# Sequence changes at the interface of a minibinder with a universal stress protein

The target is a universal stress protein from Nitrospirota.

Target sequence: MAKNICPTPGFEKLLAATDGSEFSRAALNEAVEIAKACSSKLYVLSVIEINPEYEALLPDITEKAEKELGKHLDAVKAKAKKQGVDCEIIIHQGEDPYEYIISEAKKKKVKMIIMGSHGRTGLKRLMMGSTASRVIGHAPCQVLVVPIKAKK

Starting minibinder sequence: SLTPEEEREVREQARRYARFIKRFLEERGYEDVEVRLRFAPAKDAPESERRHAYLAIGIVVYNVLVN

Folding the sequences together gives this model.
């Protein structure tokens, strides 16, 4: 980390997209480390995916999910602050997470979107989820896809 | 749309970003880090998003053999 010099101008603002799952945790960890190395403003975005028909049948399910995720993300923000990273949490809810990721990336003018995917057990293959594929297809900036980290 | 000089600057910036990220991940123990850069203007991008829509999407993708 110390010898690899951040590009200037470059990584002043970063966006990490997370769904709170273990599949996105590696990407979030790397996003924090990059932001630390580059003194970046890090936006951490989570989108609570909802189905309008399901929402109509079970009122308040989105609000409950948002509250639970918010507590987790507050802990992430506090941890990032301990590492000297300026971190802002953004939570949206909607049907298509990739649209919110693209919208926030444009709005904040981030230089890179960081997000996770997952690999296939027992095979040397990269398996990219549909949200990551859609983000790559529409992103206004670079996209870093981080799989689950394999320890060496 | 971008001038030829502006396009060259965007491409070089994307390459610099990719080199940094690749080294960064390699130093953190990732193996087989793959950098894929795609350079194409966005055909339908609004004027206000011209530069962002022009940037080719660089992806750093690596394969992990999990066994």
């Amino acid at each position: 980390m110390a010898k690899n010099i951040c590009p200037t101008p470059g990584f002043e603002k970063l966006l990490a997209a997370t769904d709170g799952s273990e599949f996105s945790r590696a990407a979030l960890n790397e996003a924090v480390e990059i932001a630390k190395a580059c003194s970046s403003k890090l936006y951490v975005l989570s989108v609570i995916e909802i189905n309008p028909e399901y929402e109509a049948l079970l009122p308040d399910i989105t609000e409950k999910a948002e509250k639970e995720l918010g507590k987790h993300l507050d802990a992430v923000k506090a941890k990032a602050k301990k590492q000297g990273v300026d971190c802002e949490i953004i939570i949206h809810q909607g049907e298509d997470p990739y649209e919110y990721i693209i919208s926030e990336a444009k709005k904040k003018k981030v230089k890179m979107i960081i997000m996770g995917s997952h690999g296939r057990t027992g095979l040397k293959r990269l398996m990219m989820g549909s949200t990551a594929s859609r983000v790559i297809g529409h992103a206004p900036c670079q996209v870093l896809v981080v799989p689950i980290k394999a320890k060496k | 749309s971008l001038t030829p000089e502006e396009e060259r600057e965007v491409r070089e910036q994307a390459r610099r970003y990719a080199r940094f990220i690749k080294r960064f991940l390699e130093e953190r123990g990732y193996e087989d880090v793959e950098v894929r850069l795609r350079f194409a203007p966005a055909k339908d991008a609004p004027e206000s998003e011209r530069r962002h829509a022009y940037l080719a999407i660089g992806i750093v993708v690596y394969n992990v053999l999990v066994n």

All structures and binding outcomes here are predicted by computation, and none is measured experimentally.

## The first helix, its adjoining loop and the second strand

Round 1 combines F24L and G58Y, and predicted binding is stronger. In the binder's first helix, L24 keeps the contact with target I34 but gives up E33 and A37. In its second strand, G58 only grazes target V143, whereas Y58 lies against target M112, Q142 and L144, hydrogen bonds to Q142, and pairs its backbone with V143 and V145. This anchoring plausibly helps, although the binder also shifts and neither change is isolated. Both enter the working design.

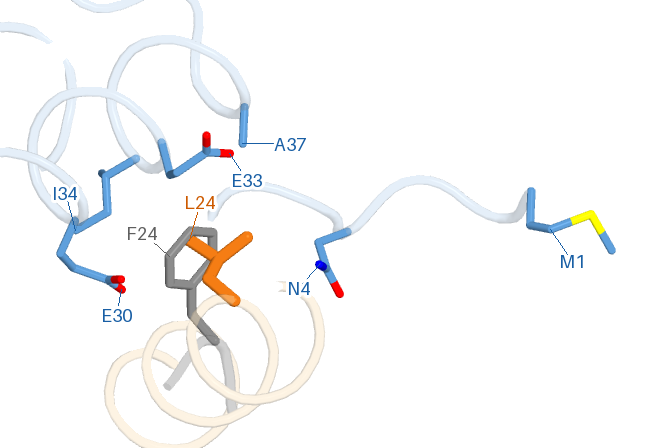
F24L near target E33, I34 and A37, with the old side chain in gray, the new one in orange and target residues in blue. Each close-up shows one of several predicted models, with close polar atoms joined by dashes; the discussion ignores those that don't recur across predictions.

In round 2, L24A, E31V and E49P together score far below the working design. No reliable bound arrangement emerges, so the cause is unresolved. The replaced residues contact the target at I34 (binder L24), faintly at K149 (binder E31), and through a salt bridge at K111 (binder E49).

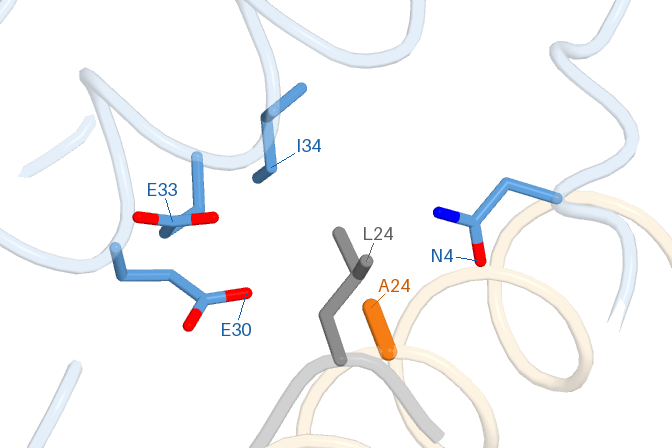
L24A beside target E30, E33 and I34.

Round 3 tests E31A alone, and predicted affinity falls sharply. The binder's loop glutamate only brushes target K149, and alanine makes no lasting contact. So small a difference does not explain the drop; longer-range charge attraction or loop shape may matter.

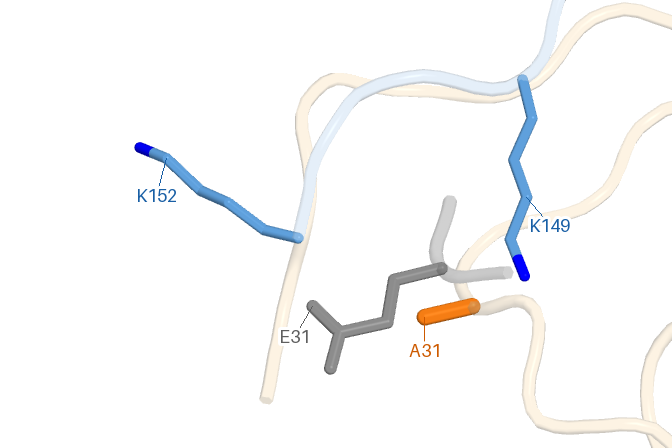
E31A with target K149 and K152.

With Y17F in round 4, predicted affinity rises. The helix residue loses its hydrogen bond to the backbone of target P9 and its contact with Q142, keeps target P7 and F11, and gains I34 and M112. This nonpolar patch probably suits a side chain without a hydroxyl. Y17F is carried forward.

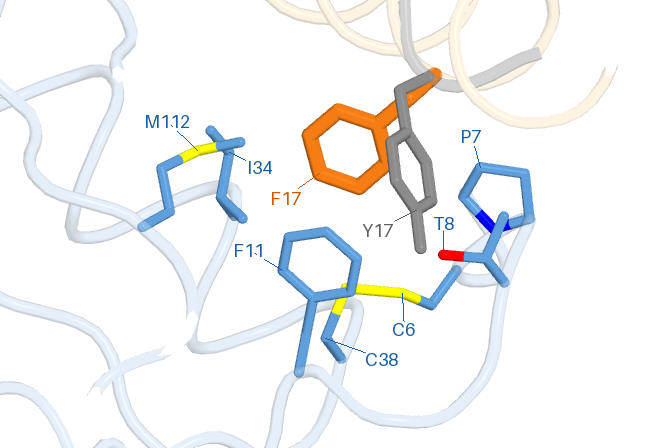
Y17F among target P7, F11, I34 and M112.

Round 5 introduces V61G, and predicted binding is weaker. Binder V61 has no persistent target contact, and glycine merely skims target P147. Elsewhere, binder F20 loses target I34 while binder I21 gains it. Valine favors strand geometry, so flexible glycine may loosen the second strand.

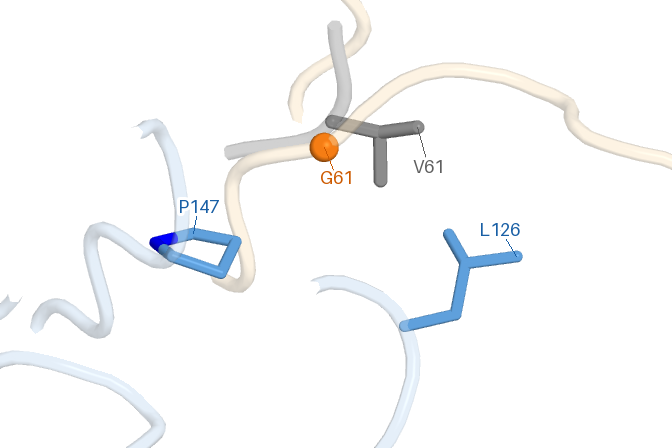
V61G near target L126 and P147.

## Charged and backbone contacts of the helix and strands

Round 6 joins R28L, A40K and A56P, and scores far below the working design. Beforehand, binder R28 forms a salt bridge with target E30, binder A56 pairs with the backbone of target V143, and binder A40 has no stable partner. The variant cannot be placed on the target with confidence, and no single change can be blamed.

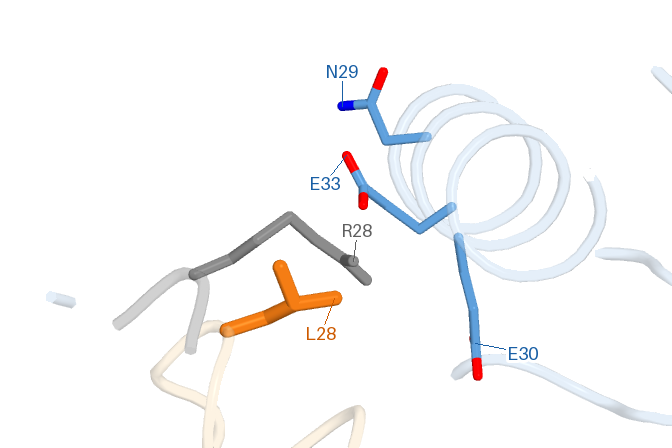
R28L beside target N29, E30 and E33.

In round 7, R28L with Y62F leaves predicted affinity about level. Binder L28 gives up the salt bridge and rests against target N29 and E33. Binder F62 loses a hydrogen bond to the backbone of target P147 but touches P147, I148 and K149. New packing may offset the lost polar bonds. Neither change is kept.

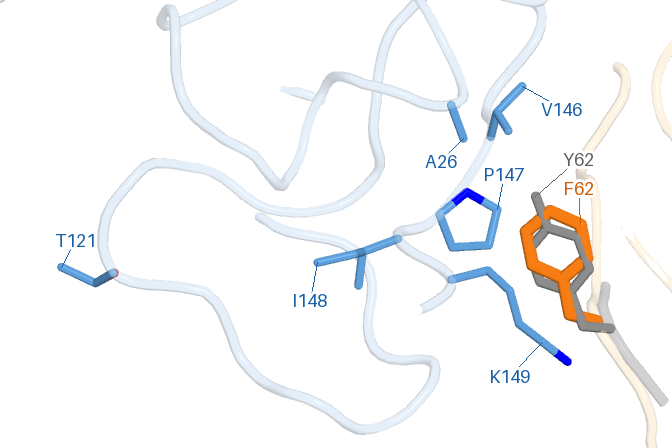
Y62F with target P147, I148 and K149.

Round 8 brings Y54L, A56P and L65K, and the result is superior by the score. Binder P56 adds packing against target Q142 and retains the backbone bond to V143, presumably through its carbonyl, since proline has no amide hydrogen. Binder positions 54 and 65 make no sustained target contact before or after. Proline may steady the strand, but its share is not isolated. All three join the working design.

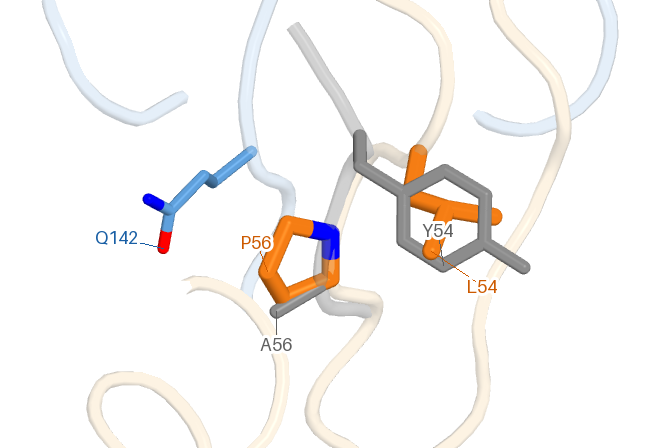
A56P and Y54L with target Q142.

## Side-chain packing along the helix and second strand

Round 9 pairs F17A with I59T, and predicted binding is essentially unchanged. Binder A17 keeps target F11 but loses P7 and M112, while binder T59 just reaches target V145. Binder Q13 gains hydrogen bonds to the backbone of target P7 and P9, which may compensate for the missing ring. The working design retains F17 and I59.

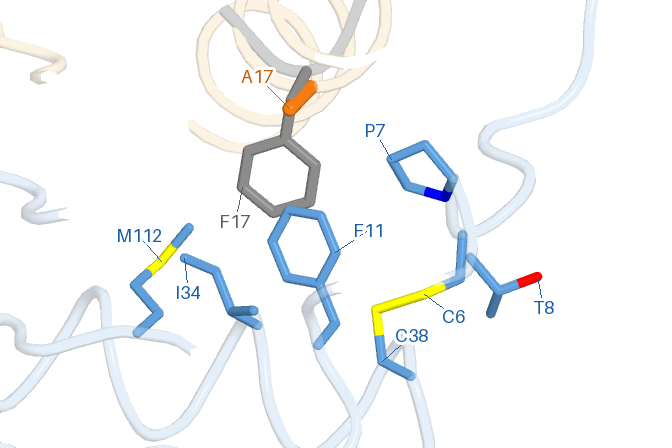
F17A among target P7, F11 and M112.

I59T alone, in round 10, scores level with the working design and is not adopted. Isoleucine lightly touches target M128 and V145, and threonine only V145. Both are β-branched and suit a strand, which may be enough at this marginal contact.

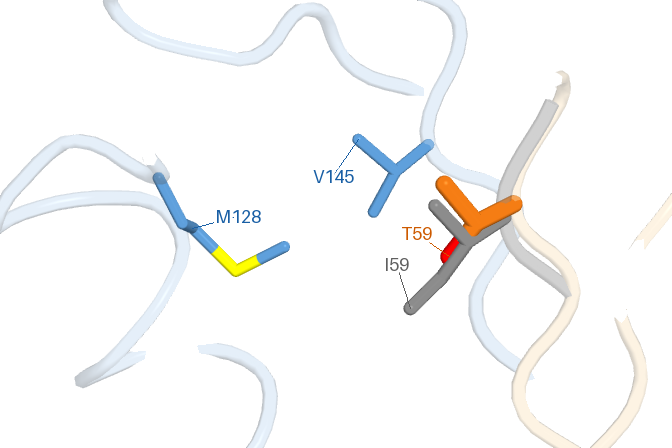
I59T near target M128 and V145.

Round 11 makes Q13R, and predicted affinity holds steady. Either side chain lies against target T8, and the added charge finds no partner. The binder keeps Q13.

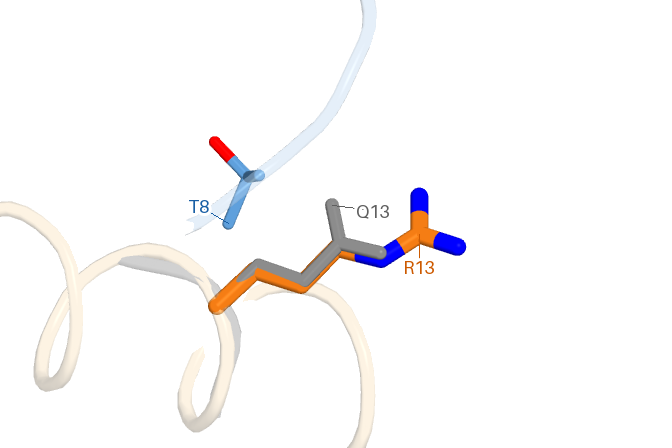
Q13R beside target T8.

Round 12 combines I21F, L24M and I57N, and is far inferior by the score. Binder F21 adds target E30 and I34 to its L144 contact, and binder M24 adds target E33. Binder N57, however, loses isoleucine's packing against target I136 and V143. The binder shifts, and its L55 leaves target P140 and C141. Crowding under the helix or polarity at a hydrophobic strand site could be responsible.

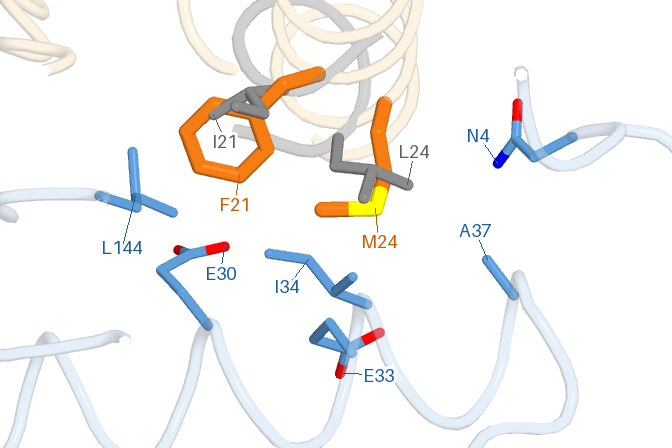
L24M and I21F with target E30, E33, I34 and L144.

In round 13, Q13R and V64G make little difference to predicted binding. Binder R13 again meets target T8, and binder loop position 64 has no regular target contact as valine or glycine. Neither change is retained.

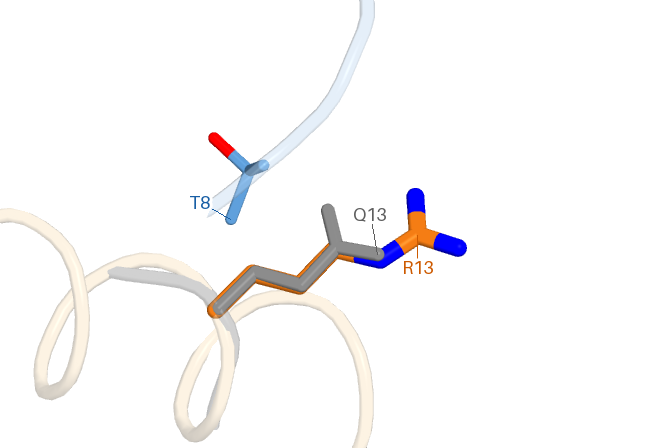
Q13R and target T8.

## Contacts with the target's loops and strand edge

Round 14 tests L55Q, which scores on a par with the working design. Glutamine keeps target C141 but loses P140. Binder K43 gains a backbone hydrogen bond with target A139, while binder I57 loses target V143, so the effects may cancel. L55 stays in the binder.

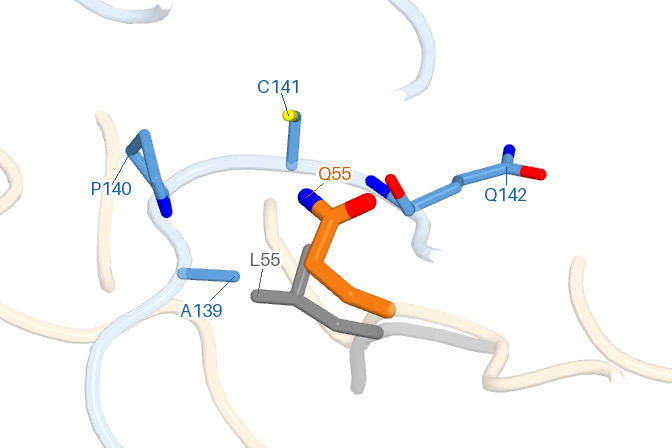
L55Q near target A139, P140 and C141.

With A40K in round 15, predicted affinity is about the same. Unlike alanine, this lysine on the binder's first strand reaches the target, hydrogen bonding to the backbone of I136, G137 and A139. The cost of desolvating and ordering a lysine may consume the gain. The change is set aside.

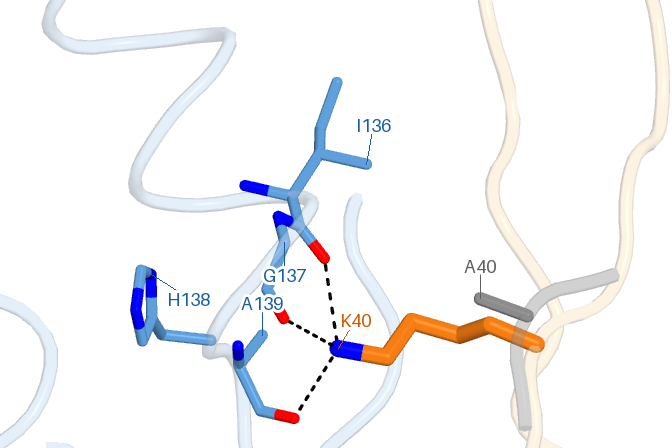
A40K with target I136, G137 and A139.

Round 16 introduces R16A, and predicted binding hardly moves. Arginine's packing against target P7 dwindles to a glancing touch, suggesting that this contact contributes little. The working design keeps R16.

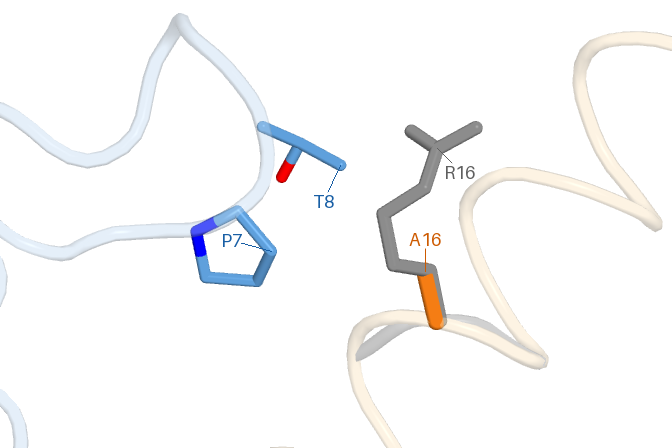
R16A beside target P7 and T8.

Round 17 applies R28S, Y30S and V60D, and predicted binding is much weaker. No dependable complex is modelled. In the working design, R28 bridges to target E30, Y30 leans on target K149, and V60 pairs with the backbone of target V145 while touching V146. Aspartate is a poor strand former and would put charge on a nonpolar surface, but the two serines may also contribute.

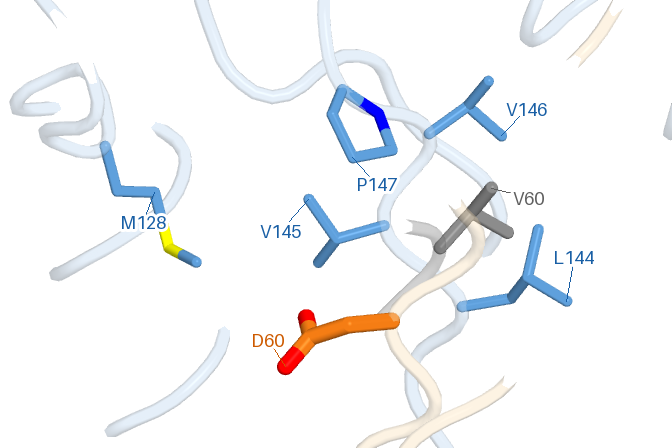
V60D near target L144, V145 and V146.

Round 18 unites Q13R and A40K, and the score is comparable to that of the working design. Binder R13 touches target T8, and binder K40 again bonds to the backbone of target I136, G137 and A139. These contacts appear no more useful together than apart, and neither change is kept.

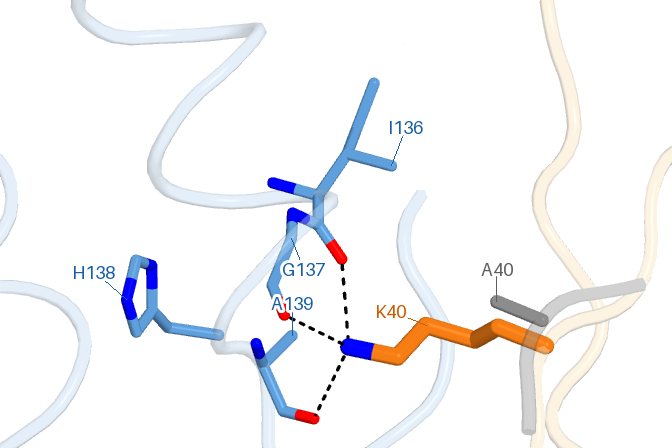
A40K alongside target I136 through A139.

In round 19, F20M, D44A and L55G are made together, and predicted affinity falls steeply. Binder M20 keeps target P7 and C38 but trades I5 and A37 for I34. Binder G55 loses target P140 and C141, and binder position 44 has no consistent contact either way. The binder moves, and its P56 loses the backbone bond to target V143. Fraying of the strand is a plausible cause, though the changes are not separated.

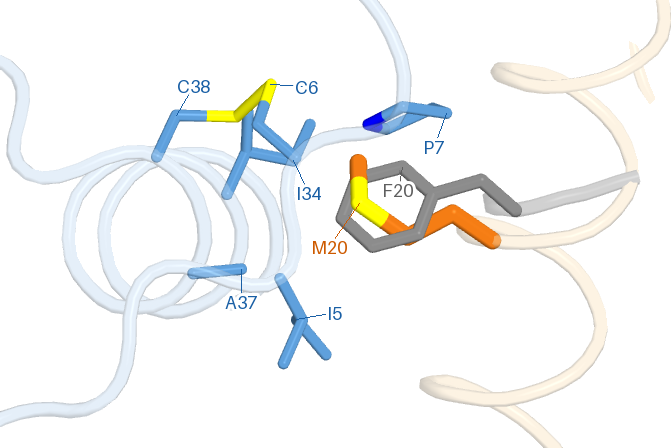
F20M among target I5, P7, I34, A37 and C38.

## The assembled interface

The best design is the one from round 8, carrying Y17F, F24L, Y54L, A56P, G58Y and L65K. It scores far above the starting design, and its interface is predicted with confidence.

Final sequence: SLTPEEEREVREQARRFARFIKRLLEERGYEDVEVRLRFAPAKDAPESERRHALLPIYIVVYNVKVN

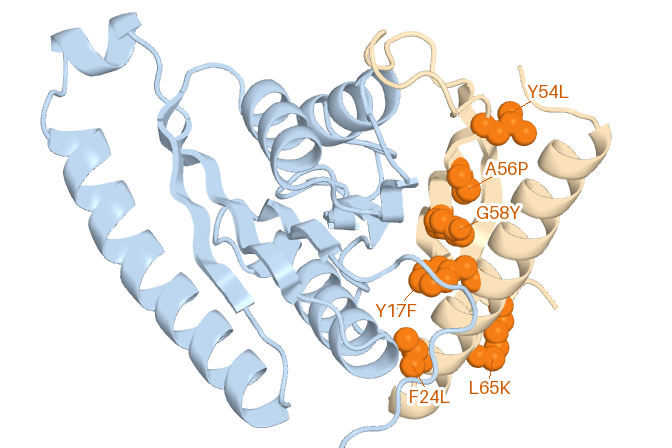
The whole final complex, with the target in pale blue, the binder in pale orange and side chains that differ from the start as orange spheres.

The predictions favor a binder strand that pairs with target V143 and V145 through the backbone of binder positions 56, 58 and 60. In the best design, proline at 56 meets target Q142, tyrosine at 58 covers target M112, Q142 and L144, and hydrophobic β-branched residues at 57 and 60 meet target I136 and V146, respectively.

They also favor a largely nonpolar helix face, with binder F17, F20, I21 and L24 spread over target P7, F11, I34, A37 and L144. Phenylalanine scores above tyrosine at binder position 17, although alanine is tolerated alongside I59T. Binder positions 13, 16, 40, 55 and 59 each accept a substitution with little predicted effect, even where it adds hydrogen bonds.

The predictions argue most directly against alanine in place of binder E31 and glycine in place of binder V61, despite the sparse contacts at both sites. Polar residues at binder positions 57 or 60, glycine at 55 and extra bulk at 21 also warrant caution, though that evidence comes only from combined changes. Combinations need their own evaluation: R28L, A40K and A56P are each tolerated in another setting, yet together give much weaker predicted binding.